# Side-chain replacements at the interface of a nanobody with a UPF0102 protein

The target is the UPF0102 protein GX604_01360 from an Actinomycetes bacterium, or possibly one domain of it: MKVTSTSKGRLAEDVALLHVENLGWEVLATRFHTPAGEVDILAWDQGCLVVIEVKARSGVRYGEGLEAVGPRKVRRLLGAAAYWLAGLERPPVMGVRLDVIVVELDTNSPRLLRHLRDVLAA

The starting binder is a nanobody of 113 residues: DVQLQASGGGSVQAGGSLRLSCVASQNIDSFSSMGWYRQVPGSQRERVALIGYGLTIYAGSVEGRFTISRDNAKNSIYLQMNNLKPEDSAVYYCRALDNGVYWGQGTQVTVSS

Predicted starting complex, target first:
Amino acid sequence: MKVTSTSKGRLAEDVALLHVENLGWEVLATRFHTPAGEVDILAWDQGCLVVIEVKARSGVRYGEGLEAVGPRKVRRLLGAAAYWLAGLERPPVMGVRLDVIVVELDTNSPRLLRHLRDVLAA
Amino acid sequence: DVQLQASGGGSVQAGGSLRLSCVASQNIDSFSSMGWYRQVPGSQRERVALIGYGLTIYAGSVEGRFTISRDNAKNSIYLQMNNLKPEDSAVYYCRALDNGVYWGQGTQVTVSS
């Protein structure tokens, strides 16, 4: 069966979501839409709100920073996270961070390639 | 606005089987995942089984004995629980996940020696 681009996105999110669940984090929302942007996964890790960007990779790609999230995307992701935070009585004790999960979609099975934690930290 | 109705709990002797059902008030194709959690009084809710778009995961303590499944036509997920043990006794909750988290009411499972 051929995998469409929509199916590839769902498969990548499936792998990423189950990975996050296996870490024991509390998943708060997926495909969280706001006027500022959309967050693929929002999760709670011991007092920290984790904004998770899922990147799907199919085929062979070399020489690019596929894990990178540009400044404009960062602004949109954090802006979207602010909508979630507006519903809280208190801000997260351990703050907010951005993680990137890269999933490889090949012809056999999707798999986790990399989980980059706190990509905005120096 | 999402309602989840869990059922199928009851009392059974160790080694027995039960099948839990959870019916959603909407089409379950839209959820990123659904799953089963359980809670013993005084403890935190623990994950039992999850089903996503095409992948499933299980708690180690139930793997090989429990099976989660989905019937999109009936807007339902199920948990087939075989070879039940007294430590499986708990209130079982259905959860759905999309742009928010939704919980059903619990259904009691009691396994006696």
């Amino acid at each position: 069966m051929k995998v469409t681009s929509t199916s590839k996105g769902r498969l990548a999110e499936d792998v990423a979501l189950l990975h996050v669940e296996n870490l024991g984090w509390e998943v708060l929302a997926t495909r969280f839409h706001t006027p500022a942007g959309e967050v693929d996964i929002l999760a709670w890790d011991q007092g920290c709100l984790v904004v998770i960007e899922v990147k799907a990779r199919s085929g062979v790609r070399y020489g690019e920073g596929l894990e990178a999230v540009g400044p404009r995307k960062v602004r949109r992701l954090l802006g979207a996270a602010a909508y979630w935070l507006a519903g809280l009585e208190r801000p997260p004790v351990m703050g907010v961070r951005l993680d990137v999960i890269v999933v490889e979609l090949d012809t056999n099975s999707p798999r986790l390639l990399r989980h980059l934690r706190d990509v905005l930290a120096a | 606005d999402v309602q989840l109705q869990a059922s199928g709990g009851g009392s059974v002797q160790a080694g027995g089987s039960l099948r839990l059902s959870c019916v959603a008030s909407q089409n379950i194709d839209s959820f990123s995942s659904m799953g089963w959690y359980r809670q013993v009084p005084g403890s935190q809710r623990e994950r039992v089984a999850l089903i996503g778009y095409g992948l499933t995961i299980y708690a180690g303590s139930v793997e090989g004995r429990f099976t989660i499944s989905r019937d999109n036509a009936k807007n339902s997920i199920y948990l087939q629980m075989n070879n039940l043990k007294p430590e499986d006794s708990a209130v079982y909750y259905c959860r759905a996940l999309d742009n928010g988290v939704y919980w059903g009411q619990g259904t009691q499972v009691t396994v006696s020696s």

Numbering is sequential along each chain and follows no antibody scheme. All structures and outcomes described here are model predictions, untested by experiment.

The site comprises a helical face of the target, including R10, L11, D14, V15, L17, L18, E21 and N22, and a neighbouring stretch, mostly strand, from V27 to F32. The binder's CDR2 lies along the helix, CDR3 meets the strand, and CDR1 reaches target T30 and R31. Each round alters the reference, the best design so far, and is compared with it. Replacements always refer to the binder.

## Round 1: S30D

S30 in CDR1 makes a backbone hydrogen bond with target R31. With aspartate here, the predicted binding is essentially unchanged, and the starting design remains the reference. D30 finds no steady partner, and binder S32 loses its bond to R31. A nearby negative charge evidently does not guarantee a salt bridge.

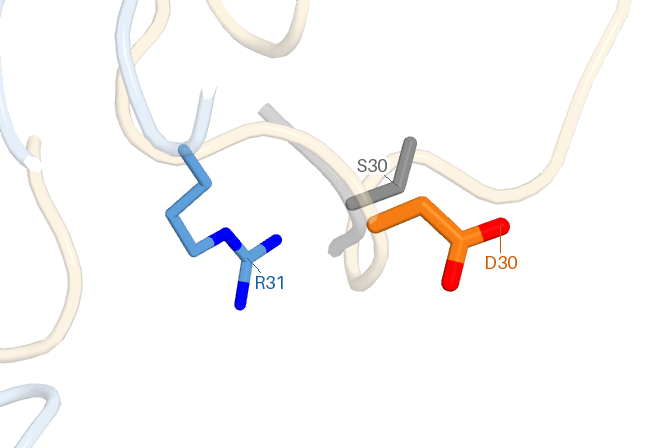
S30D near target R31, with the old side chain gray, the new one orange and the target blue. Each close-up shows one of several predicted models, with close polar atoms joined by dashes; some don't hold up in repeat predictions, and the text doesn't count them.

## Round 2: G52A

G52 in CDR2 only grazes target D14. Adding a methyl group gives a far poorer predicted binder, with no reliable bound arrangement, and the replacement is set aside. So light a contact does not explain the loss, although the loop may be sensitive to its backbone geometry.

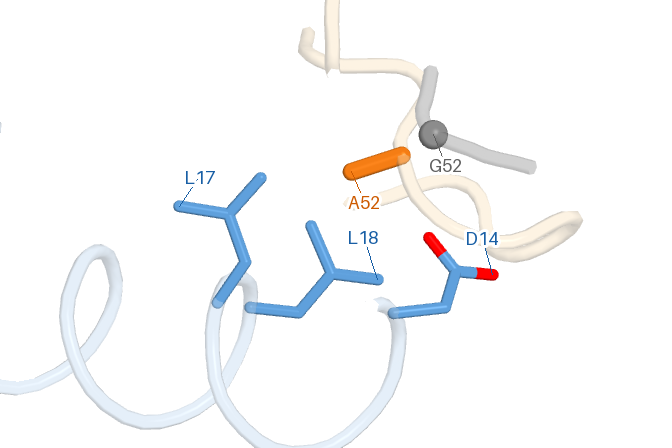
G52A with target D14, L17 and L18.

## Round 3: F31R and S33V

Both positions lie in CDR1, where F31 brushes target R10 and R31, and S33 brushes target L17. The pair is predicted to bind much worse and is discarded. The model cannot place it with confidence. An arginine beside two target arginines could be repelled, but the branched valine might equally be responsible.

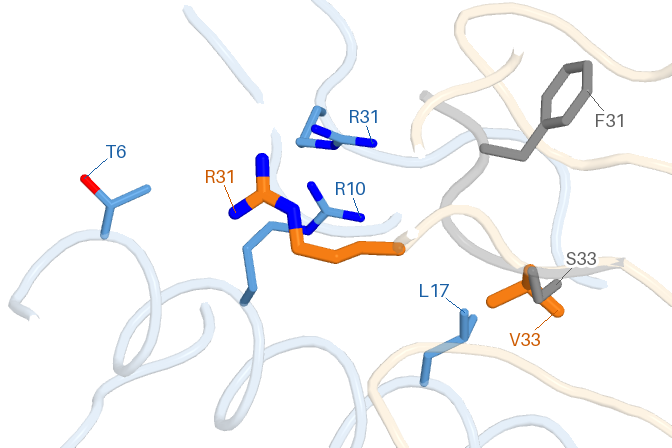
F31R and S33V with target R10, L17 and R31.

## Round 4: I57D and L97M

I57 in CDR2 rests on target L18, while L97 in CDR3 packs against target L17, V27, A29 and T30. The variant comes out far behind in the prediction, and neither replacement is kept. No dependable complex emerges. Aspartate against a leucine plausibly costs hydrophobic contact, though methionine may also fit less well than the leucine it replaces.

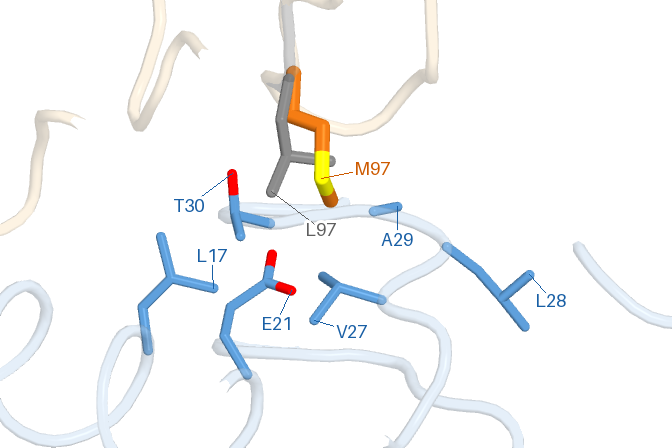
L97M with target L17, V27, A29 and T30.

## Round 5: G100Y

G100 in CDR3 lies in marginal contact with target L28 and A29. Tyrosine makes the modelled interaction much weaker, so glycine stays. The variant's placement is uncertain; the ring may crowd the strand, or the loop may need the backbone freedom of glycine.

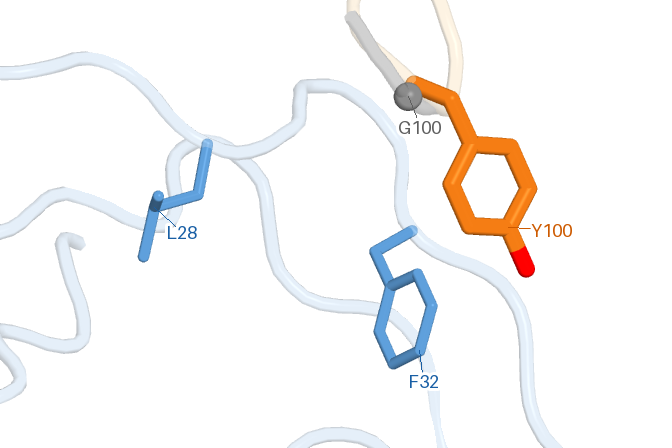
G100Y with target L28 and F32.

## Round 6: S33Q and L97Y

S33 sits at the edge of target L17, and L97 covers the patch formed by that leucine and the target strand. This combination is markedly inferior by the score and is dropped. It yields no trustworthy binding mode. Both side chains grow near L17, which suggests crowding without showing which is at fault.

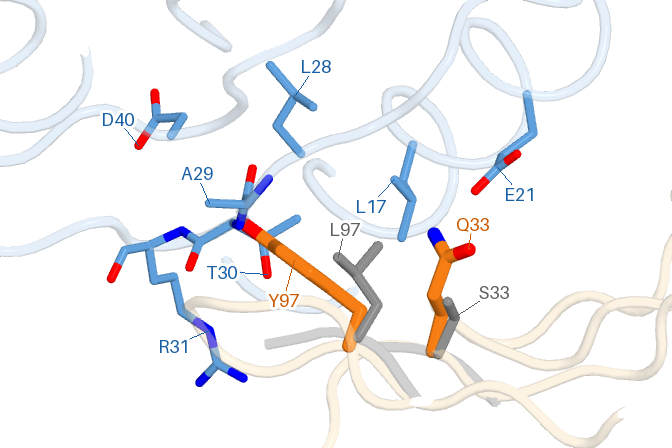
S33Q and L97Y with target L17, A29 and T30.

## Round 7: Y53F

Y53 in CDR2 packs on target R10 and L11 and makes a backbone hydrogen bond with target D14. Removing its hydroxyl leaves the prediction about level, and the reference stands. F53 preserves these contacts and also packs on D14, so the hydroxyl appears dispensable.

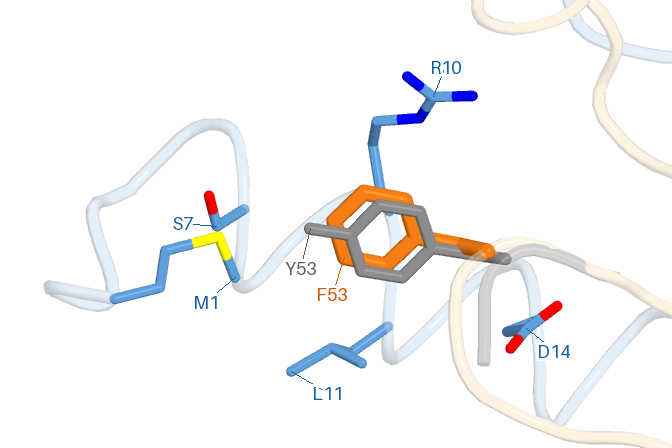
Y53F with target R10, L11 and D14.

## Round 8: L55R and V101I

L55 in CDR2 makes a backbone hydrogen bond with target D14 and packs on D14, V15 and L18; V101 in CDR3 rests on target L28. Together the replacements give a much poorer predicted binder and are not retained. No convincing complex is found. Although arginine could in principle pair with D14, its length and charge may suit the adjacent nonpolar surface badly. The isoleucine's share is unknown.

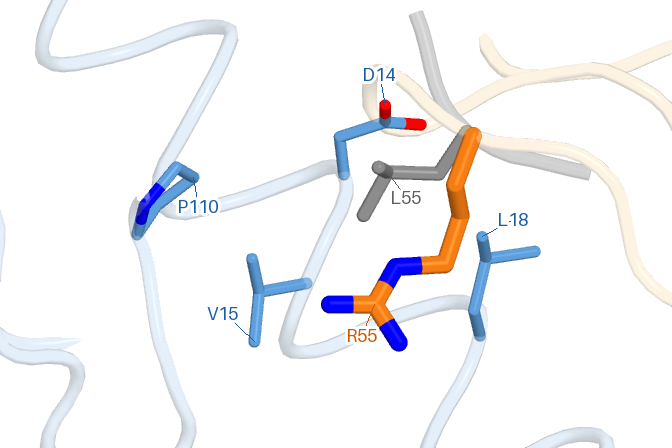
L55R with target D14, V15 and L18.

## Round 9: S32G and S33Y

In CDR1, S32 hydrogen-bonds to target T30 and R31 and packs on T30, while S33 scarcely reaches target L17. The modelled interaction becomes far weaker, and both serines stay. The variant has no well-defined position on the target. Glycine removes a hydrogen-bonding hydroxyl and tyrosine adds considerable bulk, either of which could account for this.

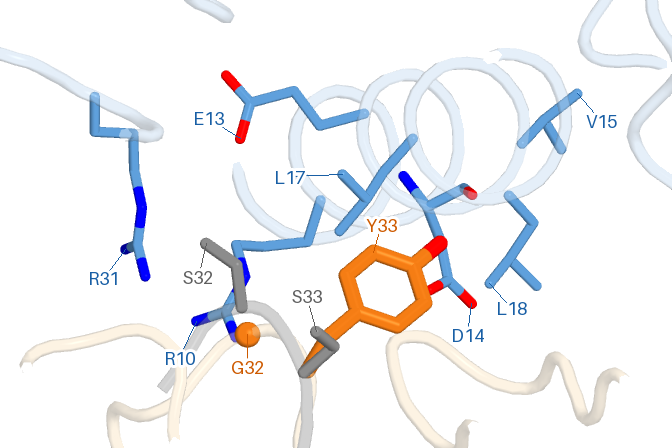
S32G and S33Y with target D14, L17 and R31.

## Round 10: I57L

I57 in CDR2 packs on target L18. Its isomer leucine gives a better predicted binder, which becomes the reference. L57 keeps the contact with L18 and extends to target N22. Moving the branch one carbon farther from the backbone probably lets an equally hydrophobic side chain fit the helix more closely.

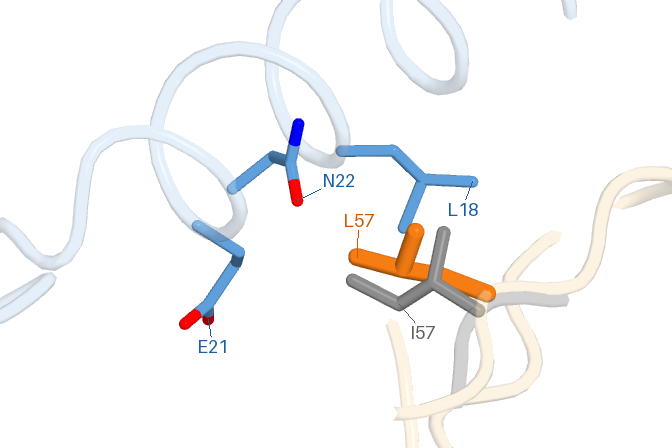
I57L with target L18, E21 and N22.

## Round 11: F31Y and T56P

F31 in CDR1 lightly touches target R10 and R31, and T56 in CDR2 skims target L18. The pair is predicted to bind worse and is not adopted. Y31 gains a backbone hydrogen bond with R10, and P56 remains peripheral. Elsewhere, binder S32 loses its bond to target R31, binder R47 its bond to target N22, and binder L50 its packing on L18. These losses suggest a shifted interface, attributable to either replacement.

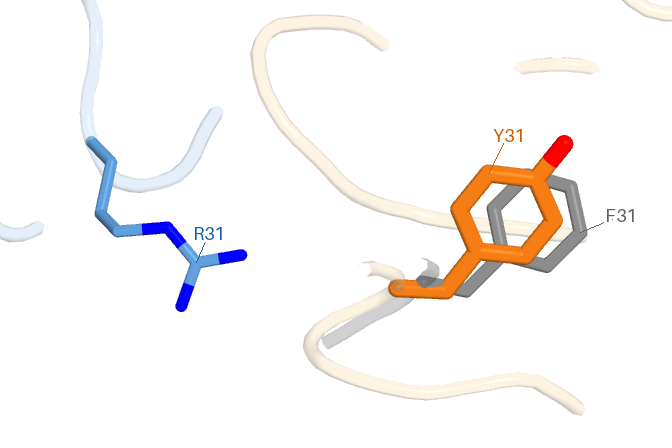
F31Y near target R31.

## Round 12: G52A and G54V

Both glycines lie in CDR2: G52 grazes target D14, and G54 makes a backbone hydrogen bond with it. The double replacement comes out ahead in the prediction and, with L57, forms the new reference. V54 keeps the bond, and A52 lightly touches target D14 and L18. Binder F31 gains a backbone bond with target R10, while binder L50 and Y53 lose packing on target L18 and S7, respectively.

These contacts do not clearly explain the gain. Replacing two glycines may stiffen the loop in a useful shape. Since G52A alone fared very badly in round 2, its effect seems to depend on V54, L57 or both.

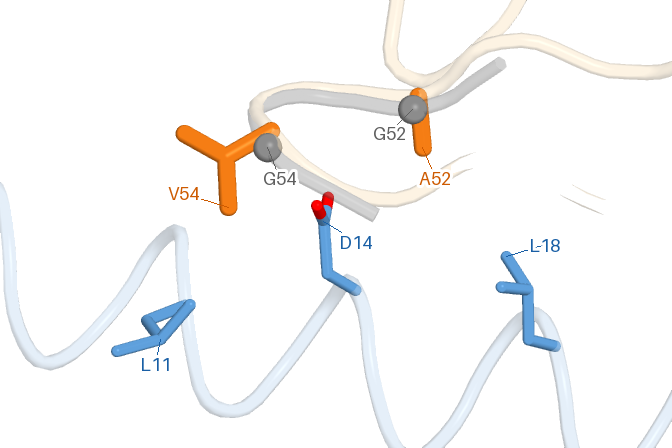
G52A and G54V with target L11, D14 and L18.

## Round 13: D29L and L55N

D29 in CDR1 makes a backbone hydrogen bond with target R10; L55 makes one with target D14 and packs on D14, V15 and L18. The variant is about equal by the score, so the reference is unchanged. L29 only brushes R10. N55 keeps the backbone bond and the L18 contact but trades its other packing for a further hydrogen bond to D14. Binder Y53 gains packing on target L11 and D14, and binder V54 on L11. Gains and losses may cancel.

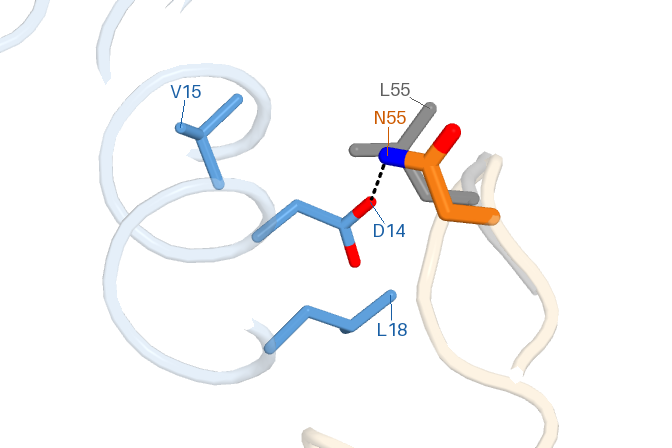
L55N with target D14, V15 and L18.

## Round 14: L50N and R95H

L50 in CDR2 packs on target E21, with which R95 in CDR3 forms a salt bridge. Predicted binding is far worse after the two replacements, and both are rejected. The model settles on no credible complex. Histidine, shorter and mostly uncharged, is unlikely to sustain the salt bridge, while asparagine offers less nonpolar surface than leucine. Their effects cannot be separated.

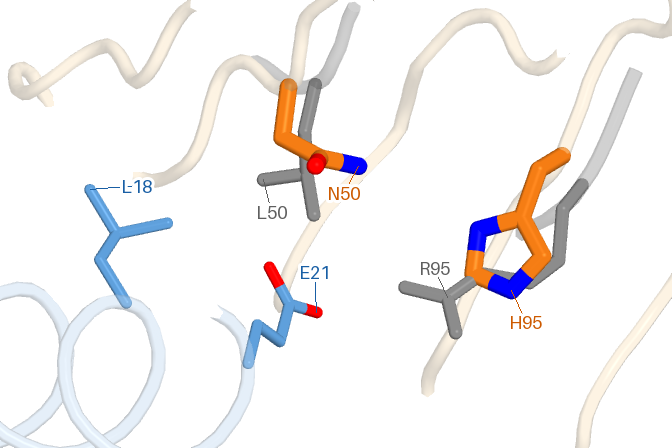
L50N and R95H with target L18 and E21.

## Round 15: V54N and N99T

V54 makes a backbone hydrogen bond with target D14, and N99 in CDR3 pairs backbone to backbone with target T30. This design falls far behind in the prediction and is abandoned. Its bound arrangement is unresolved. Backbone bonds need no particular side chain, so the contacts offer little explanation; either replacement may alter the shape of its loop.

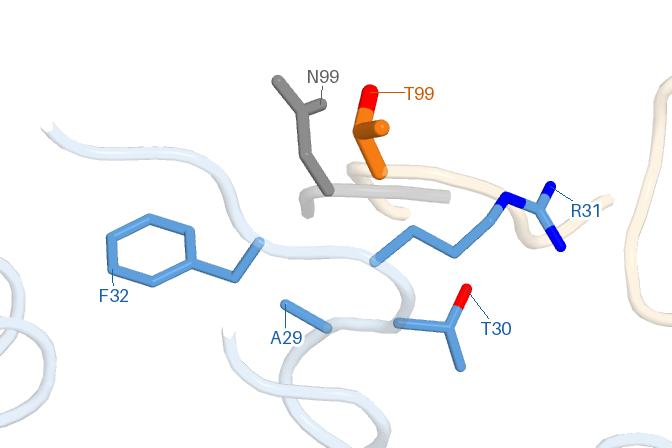
N99T with target A29, T30, R31 and F32.

## Round 16: L55N and D98T

L55 bonds through its backbone to target D14 and packs on D14, V15 and L18, while D98 in CDR3 makes backbone hydrogen bonds with target T30. The modelled interaction is about as strong as before, and the reference is retained. N55 repeats the contacts of round 13, with the same added packing by binder Y53 and V54, and T98 preserves the bonds to T30. However, binder S30 and S32 lose their bonds to target R31, and binder N99 its bond to T30, perhaps offsetting the gains on the helix.

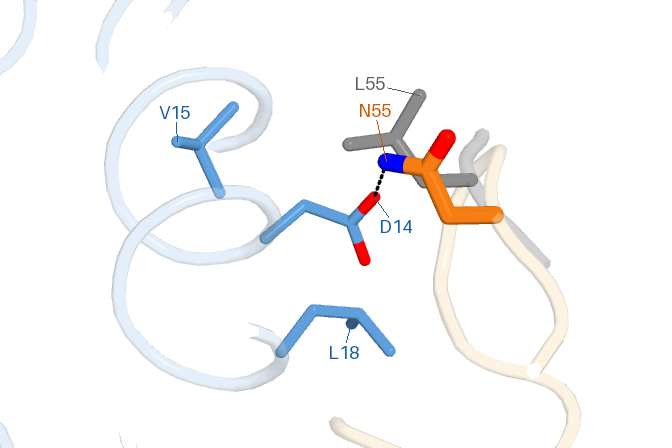
L55N with target D14, V15 and L18.

## The resulting design

The best design is the reference established in round 12: DVQLQASGGGSVQAGGSLRLSCVASQNIDSFSSMGWYRQVPGSQRERVALIAYVLTLYAGSVEGRFTISRDNAKNSIYLQMNNLKPEDSAVYYCRALDNGVYWGQGTQVTVSS

It carries G52A, G54V and I57L, all in CDR2. It is predicted to bind far better than the starting nanobody, and its interface is modelled with confidence.

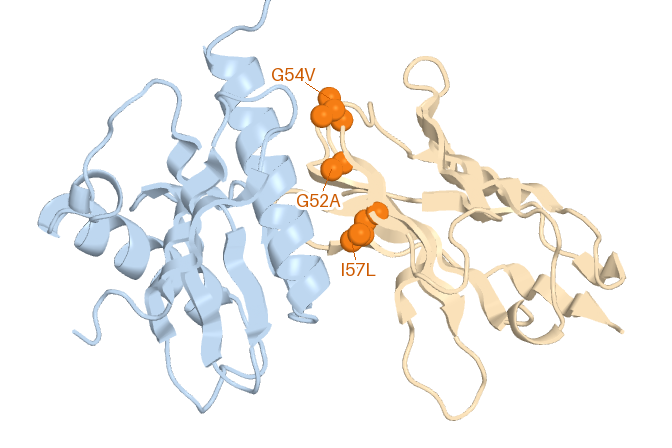
The final complex, with the target pale blue, the binder pale orange and the side chains that differ from the start as orange spheres.

## What the predictions favor

On the helix, the predictions favor a CDR2 whose backbone at positions 53 to 55 hydrogen-bonds to target D14. Position 53 accepts either tyrosine or phenylalanine against target R10. Leucine at 57, spanning target L18 and N22, is the one isolated improvement, while A52 and V54 are supported only together, alongside L57. Position 55 holds leucine but appears to tolerate asparagine, which can bond to D14. Target E21 is met by the positive charges of binder R47 and R95 and by packing from binder L50.

On the strand, the favored design keeps the aliphatic L97 and V101 against nonpolar target residues, pairs the backbone at 98 and 99 with target T30, and retains the hydrogen-bonding S32 beside target T30 and R31.

The predictions argue against a bulky ring at binder position 100 and against G52A alone in the starting loop. More tentatively, because the evidence comes from paired replacements, they disfavor enlarging S33, replacing L97, introducing charge at 55 or 57, placing arginine at 31, and disturbing the binder residues around target E21. Lightly contacting positions should not be assumed free to vary.